The target is a DUF3572 domain-containing protein from Hyphomicrobiales: MKGPRGMSPEAAEALAIQALSFLAEDSERLTRFFSVTGLDPAGIREASTAPGFLAGVLAYIASDEALATEFIAAASCSPDDIFRAHTALGGQPWEREIP

The starting antibody Fv, numbered sequentially along each chain, is: VH: EVQLQQSGAELVKPGSSVKISCKTSGDTITNALINWVKQSHGKSLEWIGNIHPRYGFLRYNQKFKGKATLTVDKSSSTAYIQLNSLTSEDSAVYYCARRDTSDSYDSYNSKVYWGQGTTLTVSS VL: DIVMTQSPASLSASVGDTVTITCRASEFIGNKLTWYQQKQGGSPQLLVYAASNLADAVPSRFSGSGSGTQFSLKINRLQPEDFGTYYCQHLSNSSWAFGGGTKLEIK

This is the structural model for those sequences.
Amino acid sequence: MKGPRGMSPEAAEALAIQALSFLAEDSERLTRFFSVTGLDPAGIREASTAPGFLAGVLAYIASDEALATEFIAAASCSPDDIFRAHTALGGQPWEREIP
Amino acid sequence: EVQLQQSGAELVKPGSSVKISCKTSGDTITNALINWVKQSHGKSLEWIGNIHPRYGFLRYNQKFKGKATLTVDKSSSTAYIQLNSLTSEDSAVYYCARRDTSDSYDSYNSKVYWGQGTTLTVSS
Amino acid sequence: DIVMTQSPASLSASVGDTVTITCRASEFIGNKLTWYQQKQGGSPQLLVYAASNLADAVPSRFSGSGSGTQFSLKINRLQPEDFGTYYCQHLSNSSWAFGGGTKLEIK
Repeated sequence: MKGPRGMSPEAAEALAIQALSFLAEDSERLTRFFSVTGLDPAGIREASTAPGFLAGVLAYIASDEALATEFIAAASCSPDDIFRAHTALGGQPWEREIP
Repeated sequence: EVQLQQSGAELVKPGSSVKISCKTSGDTITNALINWVKQSHGKSLEWIGNIHPRYGFLRYNQKFKGKATLTVDKSSSTAYIQLNSLTSEDSAVYYCARRDTSDSYDSYNSKVYWGQGTTLTVSS
Repeated sequence: DIVMTQSPASLSASVGDTVTITCRASEFIGNKLTWYQQKQGGSPQLLVYAASNLADAVPSRFSGSGSGTQFSLKINRLQPEDFGTYYCQHLSNSSWAFGGGTKLEIK
């Protein structure tokens, strides 16, 4: 049911939180995240309460192949895990483009 | 050359809901924020919130939480605002407005592109 | 939650006058201040961005100044087409704040 075909909501949230932590660990990575997404440090706490925030973080990671590769290595996950977590969190169909 | 085209005027009854659309053309919608603004009686401008069409990040003015819901359909490059539990105080012109984001944060903060506005009339 | 205080709320003036409209931010916003003109029935039209830069095709009789928390829009040699409503706006990625507007009417 939730095995290889799907990811539990809890596991998906955990991966998305790992992705957010991964962005926050490097100041250049985090600055680019704010610049590209239009979020800012003062407003991120409120933004994080809105529906779809965690799915958005995963979508951002996945939108940059180099960034996604670094995250996969850091989290010891697979590219499919990012996709499954995004889907489990209610993200729109996957759309990947080179920035 | 960016253009924002909004859906037409709406006349609705109190208690109902309405969905106003804003279609972007002339550019790929990748690094942009779509903002929504209310203008009552043609006078005051009030920011409702914004959405990033690619990533789905949402921000709302607290005044409009529960009243407004912002969504986007990436396949049609269309942003939406849904307004619920309508009252006469929701009668206004609603604008969408686009502000670009980019890897370079200096220049994109300066310009905004506006839709033509959508008049909503809530009449008993 | 930045509050923009715009004054005056309305202003009567004659063609040829010079008028000044002010806008105060409740906290430091640097130069992230935009001025709009709105004529009856139309959407807001950009006049000034980044506090002092004129938008394309805006006459040089318009000028914006200020930084930090205090900003002004000045209109020299007022023309008939300049009557309407003017708004200041603080614009950031996370929120927008508008001044209350200044209705500029012909005397």

All structures and binding changes here are computed predictions, and none is confirmed by measurement.

Step 1. Are heavy-chain Ser102→Gln and Asp103→Phe together predicted to help, hurt or be neutral?

Result: They hurt badly. In the starting design, the Ser102 backbone hydrogen-bonds to target Ser35, and Asp103 forms a salt bridge with target Arg32. Phenylalanine cannot replace that charge pairing, which may matter, but the variant cannot be placed reliably on the target.

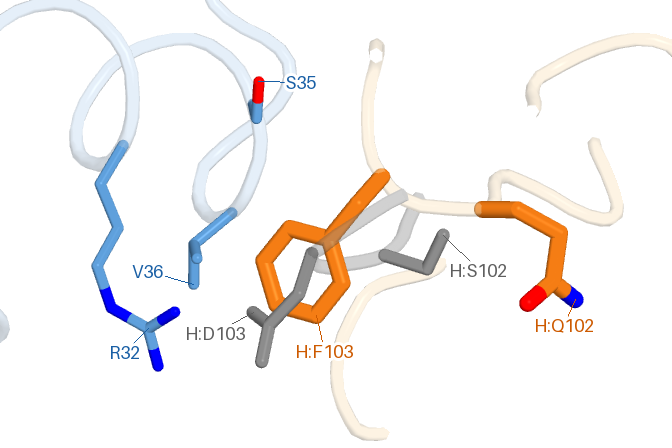
Heavy-chain Ser102→Gln and Asp103→Phe near target Arg32, Ser35 and Val36, with old side chains gray, new ones orange and target residues blue. Throughout, dashed lines are the polar contacts of just the one model drawn; some don't hold up in repeat predictions, and the text doesn't count them.

Step 2. Is the heavy-chain Tyr55→Phe variant predicted to bind less well than the starting design?

Result: Yes, much less well. Tyr55, in CDR-H2, lies against target Val36, Thr37, Ala59, Tyr60 and Ser63, and hydrogen-bonds to Ser63. Losing its hydroxyl may be costly in this setting, though the variant's binding position is uncertain.

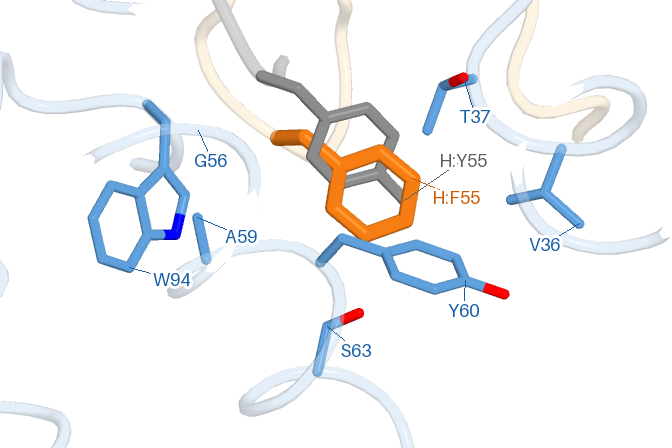
Heavy-chain Tyr55→Phe beside target Thr37, Ala59, Tyr60 and Ser63.

Step 3. With heavy-chain His52→Asn and Tyr55→Phe, does the design gain or lose predicted affinity?

Result: It gains, and both mutations carry forward. His52 touches target Thr37 and hydrogen-bonds to the Val36 backbone; the smaller Asn52 bonds to the Thr37 backbone instead. Phe55 keeps the tyrosine's packing without its hydrogen bond. Since Phe55 alone fares poorly, Asn52 makes the difference here, perhaps by letting the ring settle better.

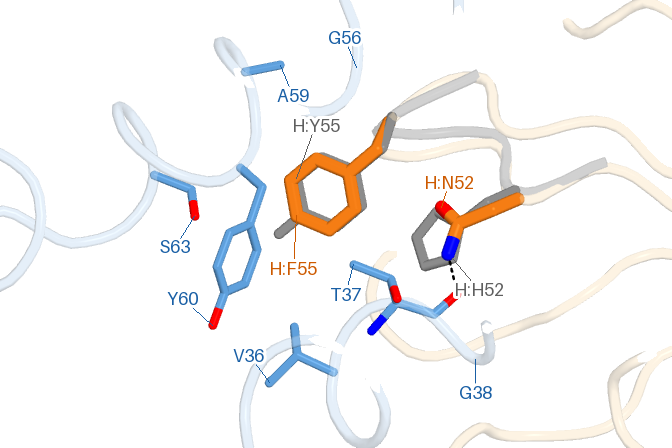
Heavy-chain His52→Asn and Tyr55→Phe near target Val36, Thr37, Tyr60 and Ser63.

Step 4. Does heavy-chain Leu58→Ile damage predicted binding?

Result: It doesn't; binding is about the same, and the best design so far stands. Leu58 touches target Ala50, whereas isoleucine makes no lasting contact. The binder shifts, gaining hydrogen bonds to the target backbone at Ser35 and Val36 while losing contacts with Gly38 and Glu46, changes that may offset each other.

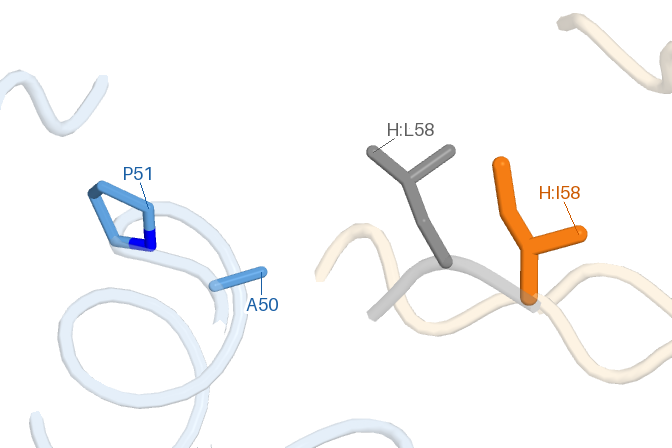
Heavy-chain Leu58→Ile beside target Ala50 and Pro51.

Step 5. Do heavy-chain Phe57→Val and Ser104→Trp, with light-chain Asn93→Tyr, help, hurt or leave predicted binding unchanged?

Result: They hurt greatly. Heavy-chain Phe57 fills a largely hydrophobic pocket formed by target Phe33, Thr37, Leu39, Phe53, Gly56 and Val57, which valine probably underfills. Bulky rings also replace heavy-chain Ser104 and light-chain Asn93, which meet target Ser35 and Gly38 respectively. No reliable arrangement emerges, and the blame cannot be divided.

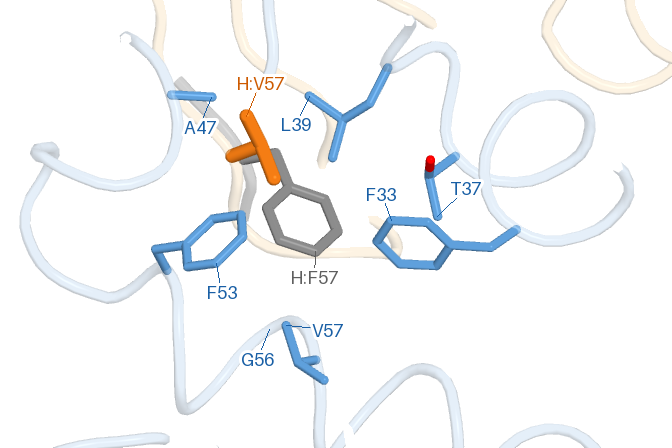
Heavy-chain Phe57→Val, overlaid on the earlier design's pose, among target Phe33, Leu39, Phe53 and Val57.

Step 6. Is the variant with heavy-chain Asn52→His and Arg54→Gln expected to bind less well than the best design so far?

Result: Yes, far less well. His52 touches target Thr37 but lacks asparagine's bond to its backbone. Arg54 only grazes target Val36 and Ser63, and glutamine grazes just Ser63. The binder moves, breaking the salt bridge from heavy-chain Lys65 to target Glu46. As in step 2, His52 with Phe55 fares poorly, though Gln54 may contribute.

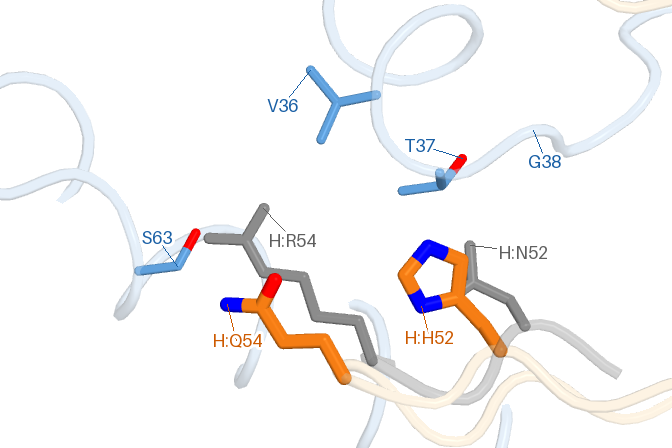
Heavy-chain Asn52→His and Arg54→Gln near target Val36, Thr37 and Ser63.

Step 7. Do heavy-chain Arg59→Gly and Tyr108→Ser, with light-chain Ser92→His, raise or lower predicted affinity?

Result: They raise it, and all three carry forward. Glycine gives up arginine's contacts with target Gly43 and Glu46, while the other two positions have no persistent target contact before or after. Light-chain Ser94 gains a backbone hydrogen bond to target Asp40, but the contacts do not reveal which mutation helps.

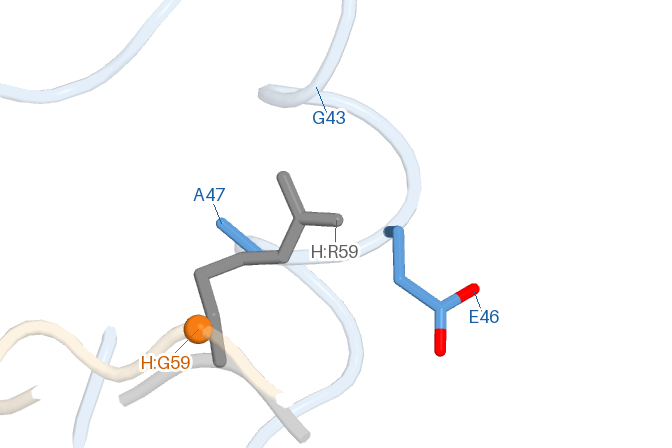
Heavy-chain Arg59→Gly near target Gly43, Glu46 and Ala47.

Step 8. Do heavy-chain Asn31→Tyr, Phe55→Trp and Thr101→Tyr damage modelled binding?

Result: They do, severely. Asn31 touches target Val36, Thr101 hydrogen-bonds to that residue's backbone, and Phe55 rests against neighbouring Thr37. Three larger side chains may crowd this stretch, although the variant's placement is too uncertain to tell.

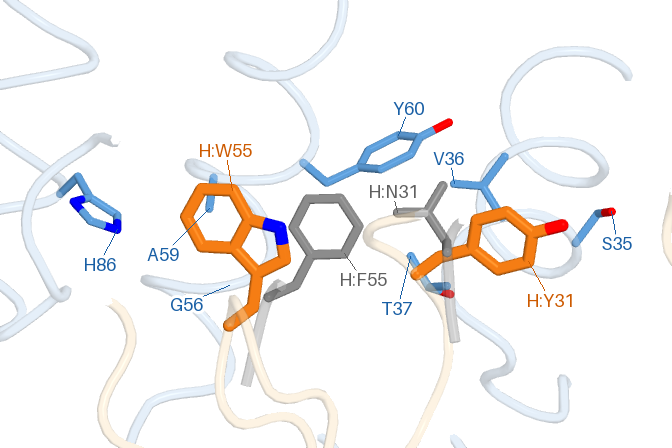
Heavy-chain Asn31→Tyr and Phe55→Trp, overlaid on the earlier design's pose, near target Val36, Thr37 and Tyr60.

Step 9. Are heavy-chain Phe57→Trp and Tyr105→His predicted to help, hurt or be neutral?

Result: They hurt badly. Trp57 reaches target Trp94 but loses Phe33 and Val57, suggesting that it is too large to seat properly in the pocket. His105 merely brushes target Thr31, where tyrosine has no stable contact. The binder shifts, and heavy-chain Thr101 loses its bond to the target's Val36 backbone.

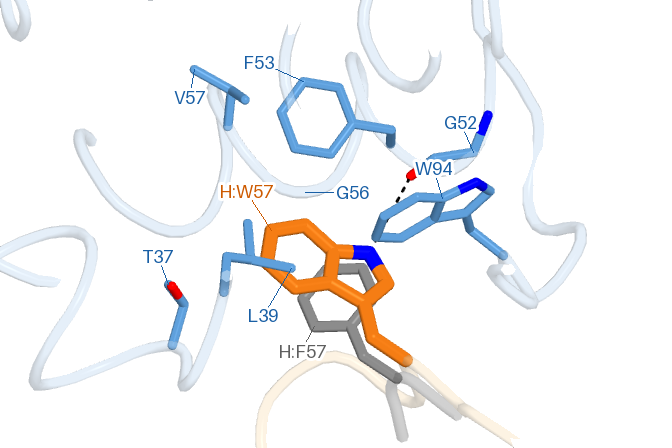
Heavy-chain Phe57→Trp, with the old binder overlaid on the new pose, near target Leu39, Phe53 and Trp94.

Step 10. With heavy-chain Phe57→Tyr and light-chain Asn93→Arg, is the variant predicted to bind less well than the best design so far?

Result: Yes, less well. Tyr57 hydrogen-bonds to the backbone of target Phe53 and Val57, but loses packing against Phe33 and Val57 as the binder shifts. A polar tip seems a poor trade for hydrophobic fit. Light-chain Arg93 touches target Asp40, as asparagine does, without forming a salt bridge.

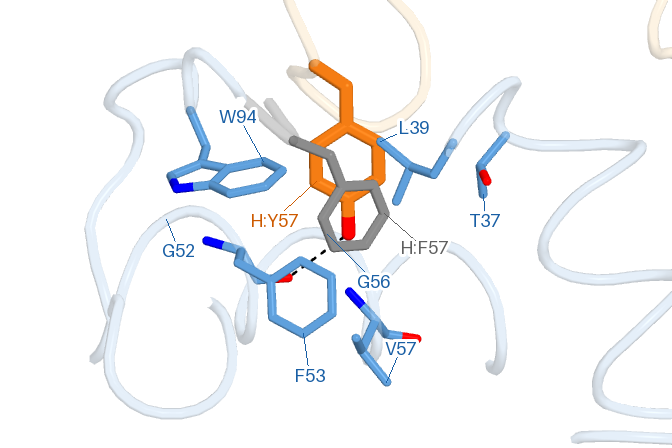
Heavy-chain Phe57→Tyr among target Leu39, Phe53, Val57 and Trp94.

Step 11. With heavy-chain Phe55→Trp, Thr101→Arg and Ser102→Pro, does the design gain or lose computed affinity?

Result: It loses a great deal. Trp55 keeps phenylalanine's contacts and adds target Val36. However, Arg101 loses threonine's bond to the Val36 backbone, and Pro102 touches Val36 instead of hydrogen-bonding to target Ser35. The added packing apparently cannot replace those bonds.

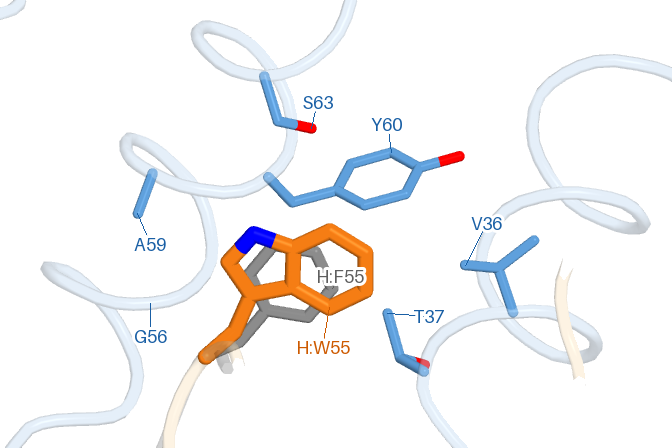
Heavy-chain Phe55→Trp beside target Val36, Thr37, Tyr60 and Ser63.

Step 12. Does heavy-chain Phe55→Tyr damage predicted binding?

Result: It does, severely. Tyrosine restores the hydrogen bond to target Ser63 and the contact with Val36, while heavy-chain Lys74 loses its packing against target Gln92. These contacts hardly explain so large a drop. Together with steps 2 and 3, the outcome suggests that the preferred ring depends on heavy-chain position 52.

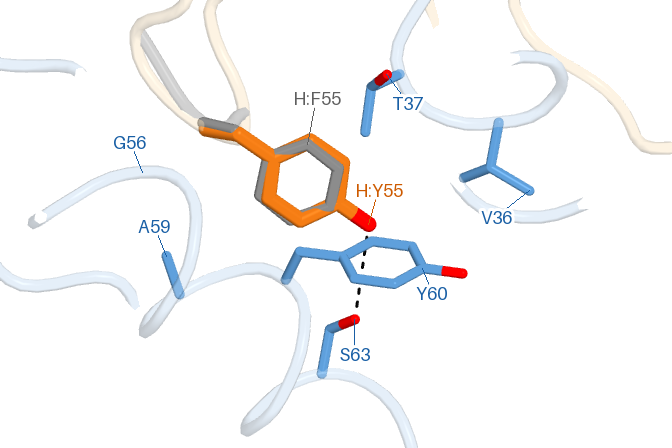
Heavy-chain Phe55→Tyr beside target Val36, Ala59, Tyr60 and Ser63.

Step 13. Do heavy-chain Phe55→Tyr and Thr101→Glu help, hurt or leave predicted binding unchanged?

Result: They hurt greatly. Tyr55 again bonds to target Ser63. Glu101 only skims target Ser35 and forfeits threonine's bond to the Val36 backbone, while light-chain Ser94 loses its bonds to target Asp40. Tyr55 alone is already costly, so glutamate's share is unclear.

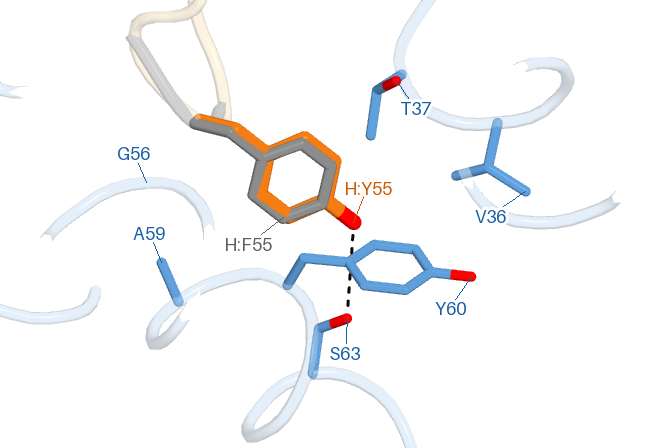
Heavy-chain Phe55→Tyr near target Thr37, Tyr60 and Ser63.

Step 14. Is the variant with heavy-chain Phe55→Glu and Tyr105→Ser expected to bind less well than the best design so far?

Result: Yes, much less well. Glu55 keeps target Thr37 and Tyr60 and adds Gly56, but loses Ala59 and Ser63; its charge probably suits this ring-binding surface poorly. Ser105 makes only glancing contact with target Thr31 and Ser35. The binder shifts, and heavy-chain Phe57 loses target Phe33 and Val57.

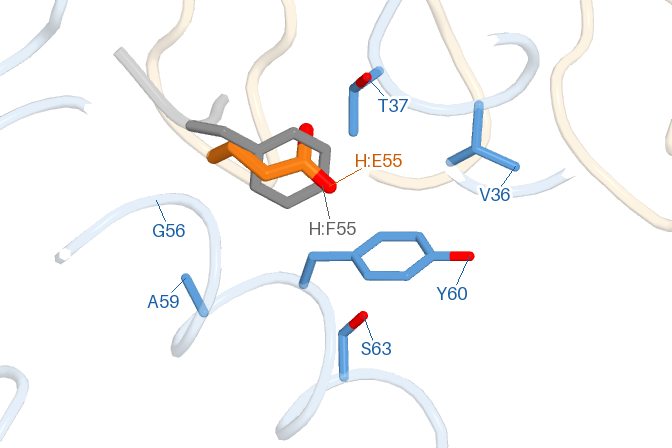
Heavy-chain Phe55→Glu near target Thr37, Gly56 and Tyr60.

Step 15. Does the heavy-chain Tyr105→Phe variant gain or lose predicted affinity?

Result: It gains, and the mutation carries forward. In CDR-H3, Tyr105 makes no consistent target contact, whereas phenylalanine settles against target Phe34 and Ser35. Without a hydroxyl to keep hydrated, the ring probably lies more easily on this helix.

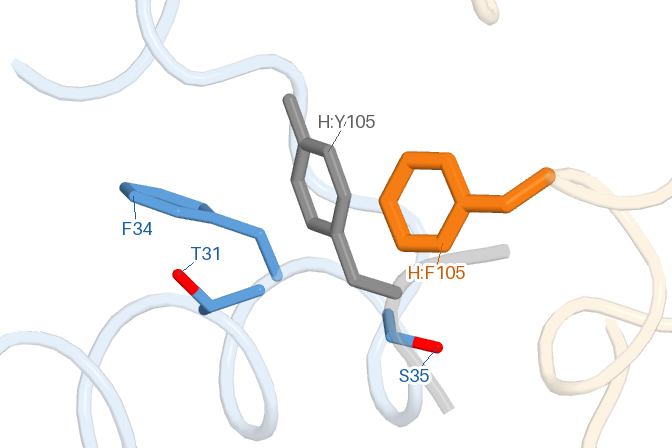
Heavy-chain Tyr105→Phe, with the old binder overlaid on the new pose, near target Thr31, Phe34 and Ser35.

Step 16. Do heavy-chain Phe55→Tyr and Gly59→Arg damage modelled binding?

Result: They do; binding suffers. Arg59 adds a salt bridge with target Asp40 and touches Gly43, while Tyr55 bonds to target Ser63 but loses Thr37. The binder shifts, and heavy-chain framework residues Val72 and Lys74 release target Gln92. The new polar contacts seem not to repay these losses.

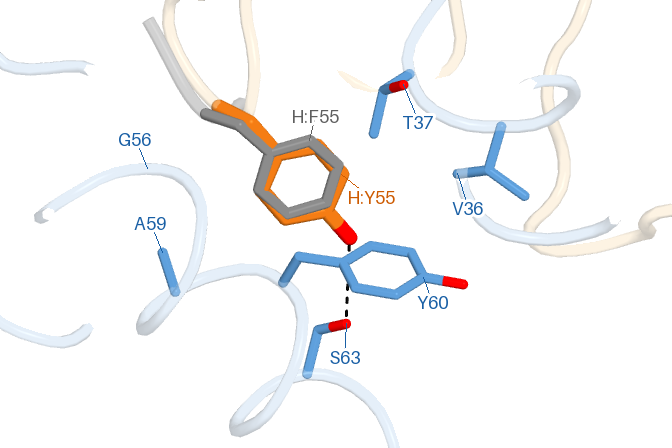
Heavy-chain Phe55→Tyr near target Thr37, Ala59, Tyr60 and Ser63.

The best design overall comes from step 15 and is predicted to bind far better than the start. It carries heavy-chain His52→Asn, Tyr55→Phe, Arg59→Gly, Tyr105→Phe and Tyr108→Ser, plus light-chain Ser92→His: VH: EVQLQQSGAELVKPGSSVKISCKTSGDTITNALINWVKQSHGKSLEWIGNINPRFGFLGYNQKFKGKATLTVDKSSSTAYIQLNSLTSEDSAVYYCARRDTSDSFDSSNSKVYWGQGTTLTVSS VL: DIVMTQSPASLSASVGDTVTITCRASEFIGNKLTWYQQKQGGSPQLLVYAASNLADAVPSRFSGSGSGTQFSLKINRLQPEDFGTYYCQHLHNSSWAFGGGTKLEIK

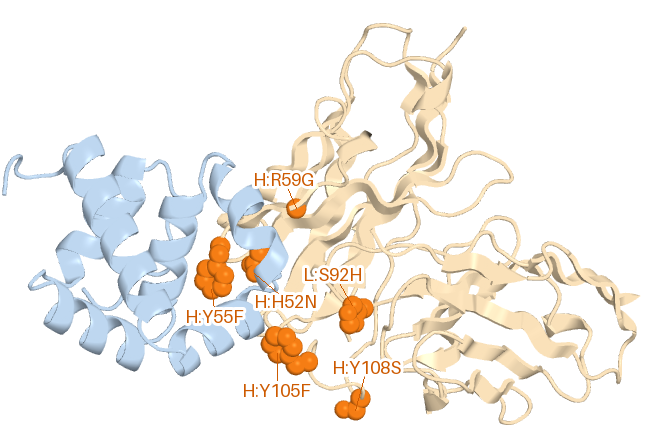
The final complex, with the target pale blue, the binder pale orange and side chains that differ from the start as orange spheres.

For this target, the predictions favor three heavy-chain phenylalanines: Phe57 in the pocket around target Phe33, Leu39 and Phe53; Phe55 against target Ala59 and Tyr60; and Phe105 against target Phe34. Phe55 needs a suitable partner, here the small, polar heavy-chain Asn52, which bonds to the target's Thr37 backbone. Other polar contacts complete the interface: heavy-chain Thr101 with the target's Val36 backbone, heavy-chain Lys65 with target Glu46, heavy-chain Val72 and Lys74 with target Gln92, and light-chain Ser94 with target Asp40.

The predictions disfavor Tyr55 alongside Asn52 in the heavy chain. Though tested only in combinations, they also argue against resizing or adding polarity to heavy-chain Phe57, putting tryptophan or a charge at heavy-chain position 55, and replacing heavy-chain Thr101 with bulky or charged residues. Overall, they favor well-fitted rings and preserved backbone hydrogen bonds over extra polar contacts that displace the binder.